User: The target is the PTS lactose/cellobiose transporter subunit IIA.

Target sequence: MSFQIITEAGTAKSDAMEALYAAKDGNYDLAKEKMKSANETIGKASHAHFEVIQKEAQGEQLEFKVLFLHAEDQLLTTQTLILLVEELIAVHKKIDSK

Starting antibody Fv, numbered sequentially along each chain: VH: QVQLQQSDAELVKPGASVKISCKASGYKDDVNRIHWVKQKPEQGLEWIGYILLDNGNTKYNEKFKGKATLTADKSSSTAYMQLNSLTSEDSAVYFCKMGAASYWGQGTTLTVSS VL: DIVMTQSQKFMSTSLGNRVSVTCKASQNVGRYLAWFQQKPGQSPKTLIYSISVRYSGVPDRFTGSGSGTDFTLTINNVQSEDLAEYFCQQSLGGTLTFGGGTKLEIK

Predicted structure:
């Protein structure tokens, strides 16, 4: 369901940003905890997205194209954000360890 | 979940040294900073410095250079703070904490009696 | 050094009221700002980090706001268990400095 994907992507985005803020404070265990939550939540959104795509491939017609396009945009942008936040946390760790 | 367990209260004489411990458990990232903070009764909090458990790297408040020495034992996940040349001004509760915004240890009361 | 100033050392309020604790930094600290609660005879407890992010288990009646040099901890619907001292902390550059604290009393 597109609304579920949008909601889960938003939750994952929030958790990823909170992880980055924790890393800025030198609390890398909290950062790890928040990133674990972000990855789990985005995984649910990805699974829901895949199920919708699979139904269309099997011949089911989708009725909410605009909402699904928005859901896909939120999913993809949040996946990219999570990857960038992971790298930023690693940079903060590297700086801290010098 | 992370826990920080500090050593018991200390009663010492002026001029002596003391070593306070902070054992971390439940954490998985050795790079986390362990900060040390001083609190005197009815007074504010003073930052002493931090140490990284993974490599022993330290940073000190200039006020406490020469007074405090921070060390770590990675194998036991324990940070230590040694306070030298103790005076009554060193009587306080000393806290360890993980990172800028996480758990605090329970505190270690140091009493320096003449 | 970055000086953190809490101009109100004491505040009194009644149950259910809203209270705001202020903190001013001597220079811009970005998002490296946290709030702690310390009850008598206890170690401090984290309330808010990164200006506005509630720590796990902190009631949503605690909110943080501000930017740059001026920061506020707001406690809505004050409860009897909120009797404590509140202090701010900056962590820019990995070093910490603390505000002088604000003691909240409940009439």

Reply: All structures and outcomes here are computed predictions, untested by experiment.

User: What does heavy-chain Y27H/L52Y with light-chain Y49K do?

Reply: It underperforms the starting design in silico. Originally, light-chain Tyr49 rests against target Tyr21, Ala22 and Leu30, heavy-chain Leu52 meets target Asp96, and heavy-chain Tyr27 grazes target Asp29. The variant has no reliable placement, and no single mutation can be blamed.

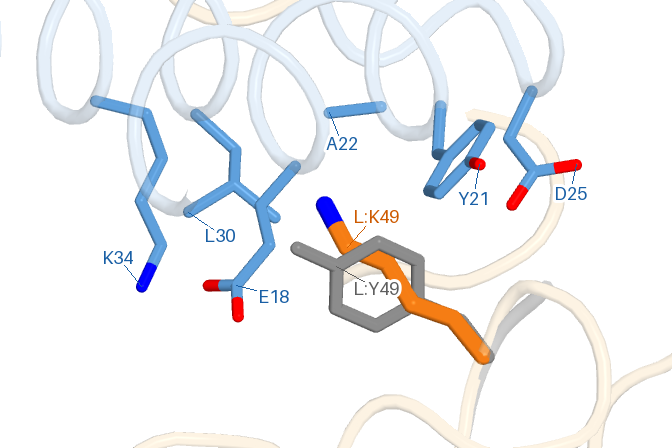
Light-chain Y49K overlaid on the earlier pose near target Tyr21, Ala22 and Leu30, with the old side chain gray, the new orange and target residues blue. Only one of the repeated predictions is pictured each time, with dashes for its possible hydrogen bonds; the text counts only contacts that most of the models share.

User: And light-chain Y49L alone?

Reply: Predicted affinity is lower than the start's, and the binding mode becomes uncertain. Leucine keeps this framework position hydrophobic, so the helical patch around target Tyr21 may need tyrosine's broad ring.

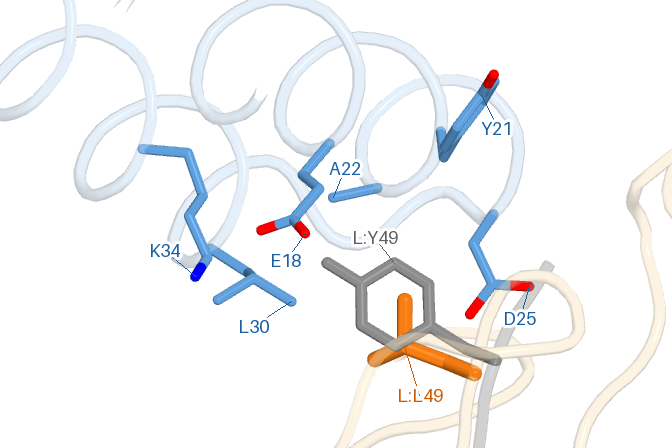
Light-chain Y49L beside target Tyr21, Ala22 and Leu30.

User: What about heavy-chain G26A/A100T with light-chain R31K?

Reply: It scores below the start, without a dependable pose. Heavy-chain Ala100 originally shares a backbone hydrogen bond with target Asp25, light-chain Arg31 lies against target Tyr21, and heavy-chain Gly26 has no lasting contact. Branched threonine or the loss of arginine's flat guanidinium might disturb the packing.

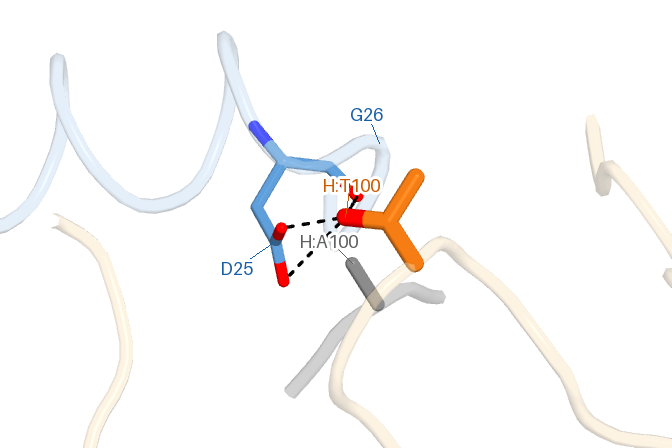
Heavy-chain A100T beside target Asp25 and Gly26.

User: How does heavy-chain N57W fare?

Reply: The modelled interaction gets weaker than the start's. Asn57, in CDR-H2, hydrogen-bonds to the backbone of target Ser97. Bulky tryptophan may not fit there, though its position is too uncertain to tell.

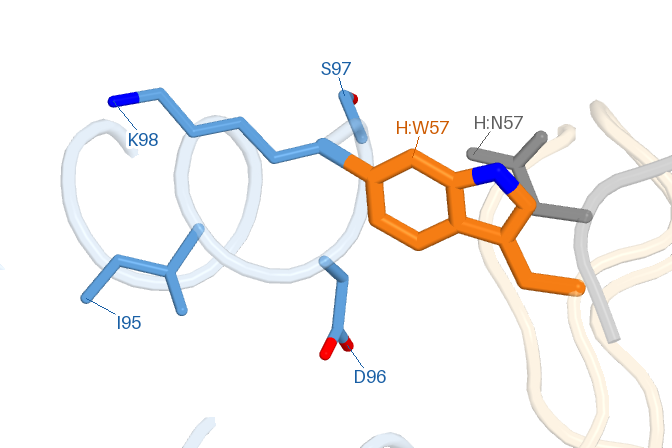
Heavy-chain N57W near target Asp96, Ser97 and Lys98.

User: And heavy-chain V31R/S102N with light-chain S50H?

Reply: This is a predicted loss against the start. Beforehand, heavy-chain Val31 sits against target Tyr28, heavy-chain Ser102 brushes target Asn27, and light-chain Ser50 meets target Tyr21. Every replacement is larger, so crowding could explain why no clear pose emerges.

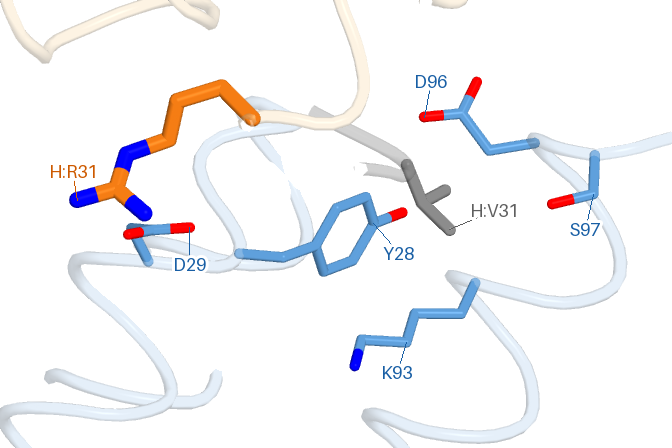
Heavy-chain V31R overlaid on the earlier pose near target Tyr28, Lys93 and Asp96.

User: What happens with heavy-chain G26R?

Reply: It underperforms the start in silico and cannot be placed reliably. Gly26 has no stable target contact, so contacts don't explain this. CDR-H1 may depend on glycine's backbone flexibility.

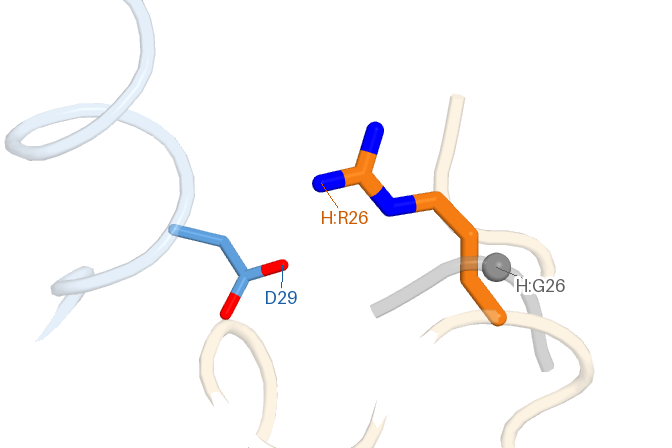
Heavy-chain G26R overlaid on the earlier pose near target Asp29.

User: And light-chain L33F?

Reply: Predicted affinity is far higher, making this the best design so far. Neither leucine nor phenylalanine steadily touches the target, yet contacts change elsewhere. Heavy-chain Val31 gains packing against target Asp96 and Ser97, and heavy-chain Leu52 moves from Asp96 to Ser97. Heavy-chain Asn57 loses its bond to target Ser97, and light-chain Tyr55 leaves target Leu30. The larger ring may repack the antibody's interior and adjust its loops.

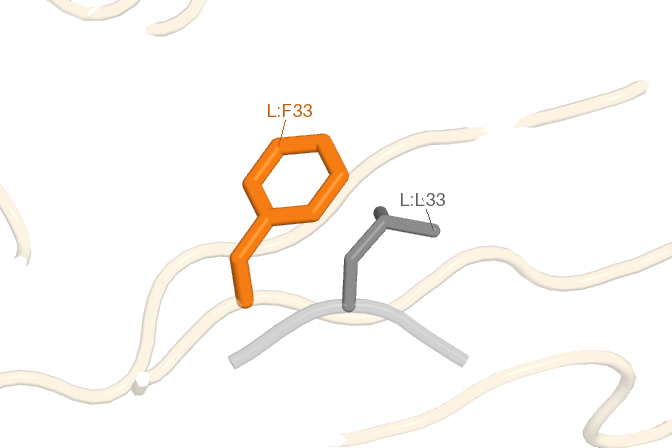
Light-chain L33F, with no target residue close enough to draw.

User: Keeping L33F, what does heavy-chain G99S/S102Y with light-chain Y55D do?

Reply: It scores below the best design so far. Heavy-chain Ser102 hydrogen-bonds to target Asp25 and Asn27, whereas tyrosine only packs against them and Leu30. Heavy-chain Ser99 adds a bond to the backbone of target Gly26, but heavy-chain Asp30 loses its salt bridge to target Lys93. Light-chain position 55 has no steady contact either way. The lost polar contacts may outweigh the additions.

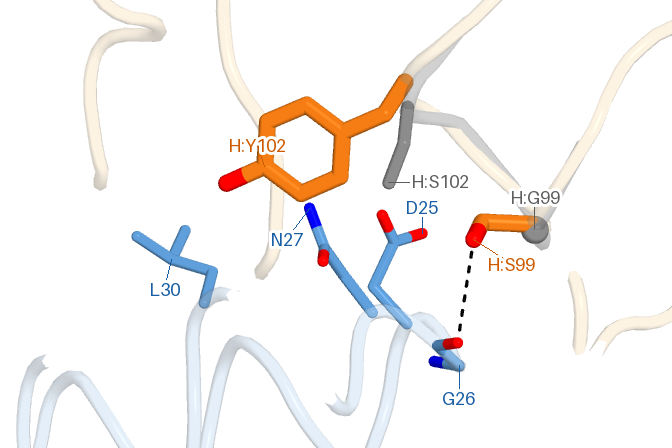
Heavy-chain G99S/S102Y beside target Asp25, Gly26, Asn27 and Leu30.

User: What about heavy-chain Y103D with light-chain Y32L/Y49S?

Reply: The modelled interaction is weaker than with L33F alone. Hydrogen bonds disappear between heavy-chain Tyr103 and target Asn27, and between light-chain Tyr32 and target His92, although Leu32 still meets target Lys24. Light-chain Ser49 gives up tyrosine's packing against target Tyr21, Ala22 and Asp25. The pose shifts, with heavy-chain Asn32 gaining hydrogen bonds and heavy-chain Val31 losing packing. The shorter side chains probably lack the necessary reach.

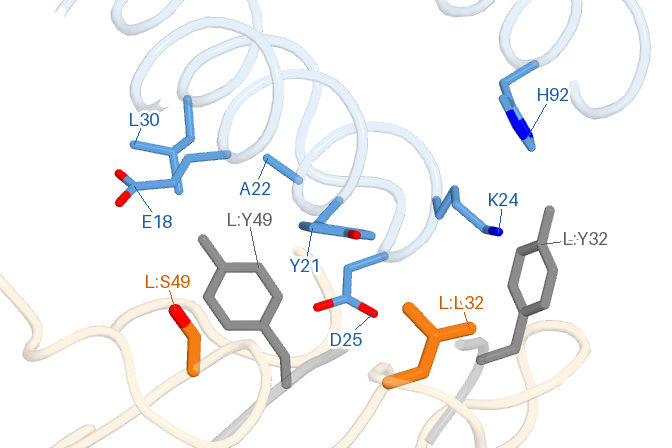
Light-chain Y32L/Y49S near target Tyr21, Lys24, Asp25 and His92.

User: And heavy-chain D30M with light-chain R31Y/Y49H?

Reply: That brings a large predicted loss against the L33F design, with no trustworthy pose. Methionine cannot keep heavy-chain Asp30's salt bridge to target Lys93, and both light-chain mutations alter residues lying against target Tyr21. Their effects cannot be separated.

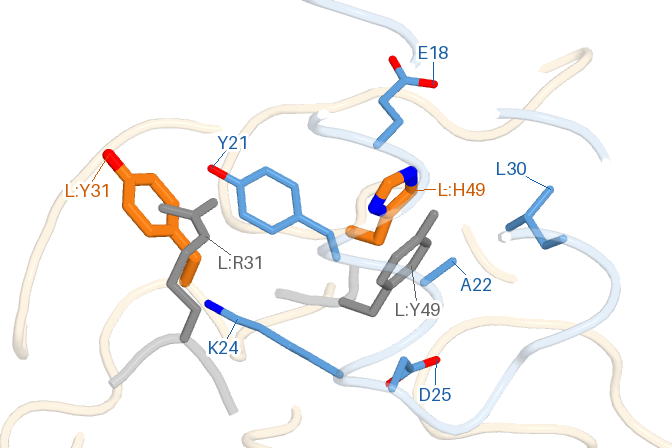
Light-chain R31Y/Y49H around target Tyr21, Ala22 and Asp25.

User: How does light-chain Y49M fare alone?

Reply: It scores far below the best design so far, leaving the binding mode unresolved. Like leucine, methionine is hydrophobic but ringless, again suggesting that target Tyr21, Ala22 and Asp25 suit tyrosine's shape.

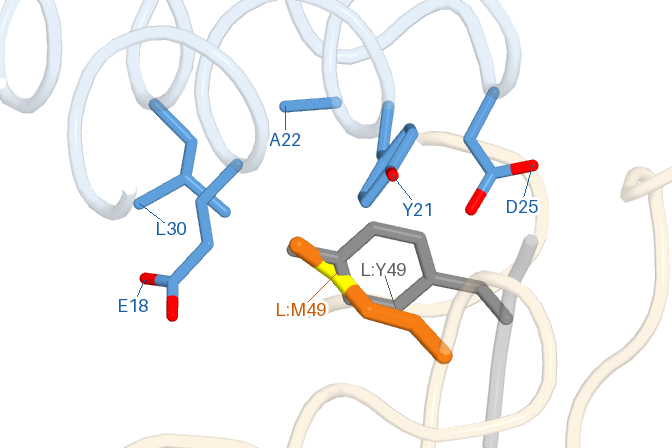
Light-chain Y49M beside target Tyr21, Ala22 and Asp25.

User: What about heavy-chain D30Q with light-chain Y32W/S50Y?

Reply: Predicted affinity is far lower than the L33F design's, and placement is unreliable. Glutamine removes the heavy-chain Asp30 charge paired with target Lys93. Light-chain Tyr32 packs against target Lys24 and hydrogen-bonds to His92, while light-chain Ser50 adjoins target Tyr21. Bulkier rings may crowd these sites.

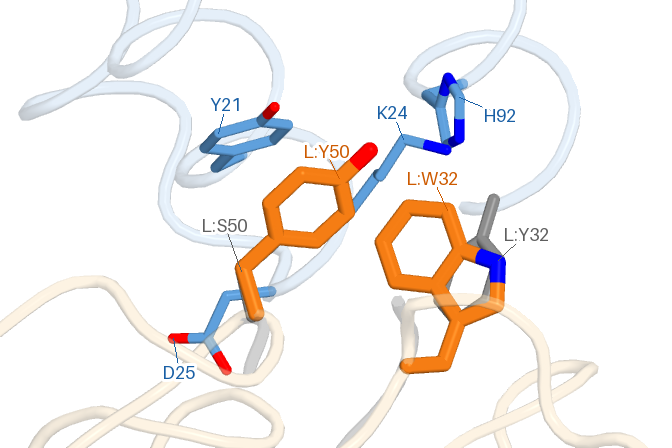
Light-chain Y32W/S50Y overlaid on the earlier pose near target Tyr21, Lys24 and His92.

User: And heavy-chain L52K/N57P with light-chain Y32F?

Reply: In silico, it greatly underperforms the best design so far and finds no convincing pose. Heavy-chain Leu52 rests against target Ser97 and Lys98, which heavy-chain Asn57 only skims. Lysine could repel Lys98, proline could distort CDR-H2, and phenylalanine lacks the hydroxyl for bonding to target His92. Any of these might contribute.

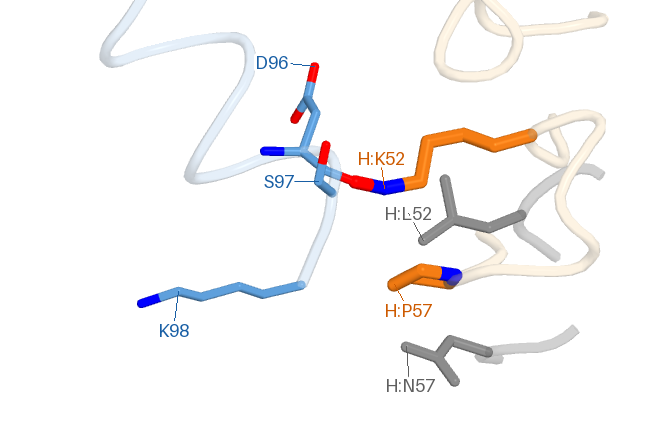
Heavy-chain L52K/N57P near target Asp96, Ser97 and Lys98.

User: What does heavy-chain A100K with light-chain I51A/Y55H do?

Reply: It gives a predicted gain over L33F alone and becomes the best design so far. Heavy-chain Lys100 keeps alanine's backbone bond and packing with target Asp25 while adding a salt bridge to target Asp96. Neither mutated light-chain position makes steady contact. Light-chain Ser50 gains a bond to the backbone of target Tyr21, and heavy-chain Asn55 loses one to target Ser97. The salt bridge is a plausible cause, but no variant isolates it.

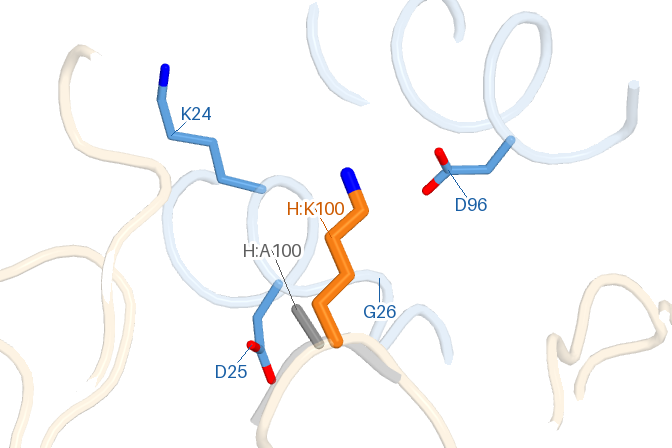
Heavy-chain A100K beside target Asp25 and Asp96.

User: Building on that, what about heavy-chain R33Q with light-chain V29I/L92S?

Reply: The modelled interaction gets stronger, so these mutations are kept too. Heavy-chain Gln33 retains arginine's packing and hydrogen bond to the backbone of target Asp96, but loses the salt bridge there and the bond to target Lys98. Heavy-chain Asn57 now packs against Lys98, while neither light-chain position steadily contacts the target. The contacts don't clearly explain the gain, though heavy-chain Lys100 may make another positive charge near Asp96 unnecessary.

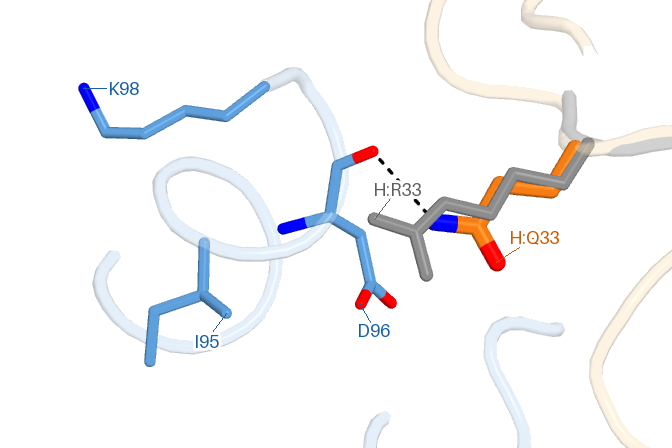
Heavy-chain R33Q beside target Ile95, Asp96 and Lys98.

User: Which design is best overall?

Reply: The one carrying heavy-chain R33Q/A100K and light-chain V29I/L33F/I51A/Y55H/L92S, whose predicted affinity is far higher than the start's.

Its sequence is: VH: QVQLQQSDAELVKPGASVKISCKASGYKDDVNQIHWVKQKPEQGLEWIGYILLDNGNTKYNEKFKGKATLTADKSSSTAYMQLNSLTSEDSAVYFCKMGKASYWGQGTTLTVSS VL: DIVMTQSQKFMSTSLGNRVSVTCKASQNIGRYFAWFQQKPGQSPKTLIYSASVRHSGVPDRFTGSGSGTDFTLTINNVQSEDLAEYFCQQSSGGTLTFGGGTKLEIK

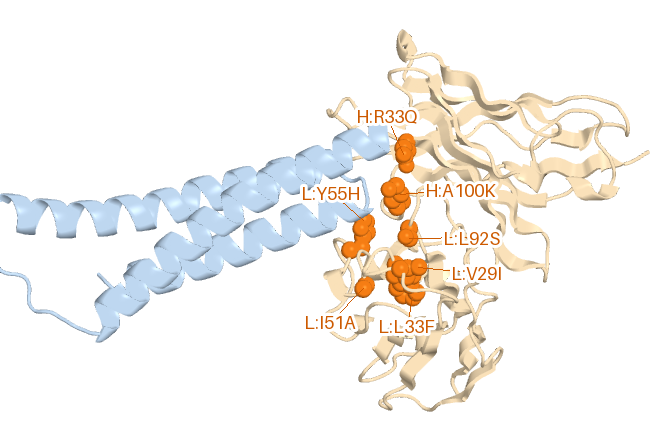
The whole final complex, with the target pale blue, the binder pale orange and side chains that differ from the start as orange spheres.

User: What does this target want from a binder?

Reply: The predictions favor tyrosine at light-chain 49, against target Tyr21 and Asp25, and less conclusively at light-chain 32, against target Lys24 and His92. Away from the interface, light-chain Phe33 gives the only predicted gain traceable to one mutation.

In the heavy chain, they favor backbone hydrogen bonds from positions 100 to 102 to target Asp25, with serine at 102, lysine at 100 reaching target Asp96, and Tyr103 bonding to target Asn27. Heavy-chain Val31, Gln33 and Leu52 pack along target Asp96 and Ser97, while a CDR-H1 aspartate, Asp29 in the final design, pairs with target Lys93.

They disfavor replacing light-chain Tyr49, even with hydrophobic leucine or methionine, and placing arginine at heavy-chain 26 or tryptophan at heavy-chain 57. Enlarging light-chain Ser50 or heavy-chain Ser102 also looks unfavorable, though that evidence comes only from combined mutations.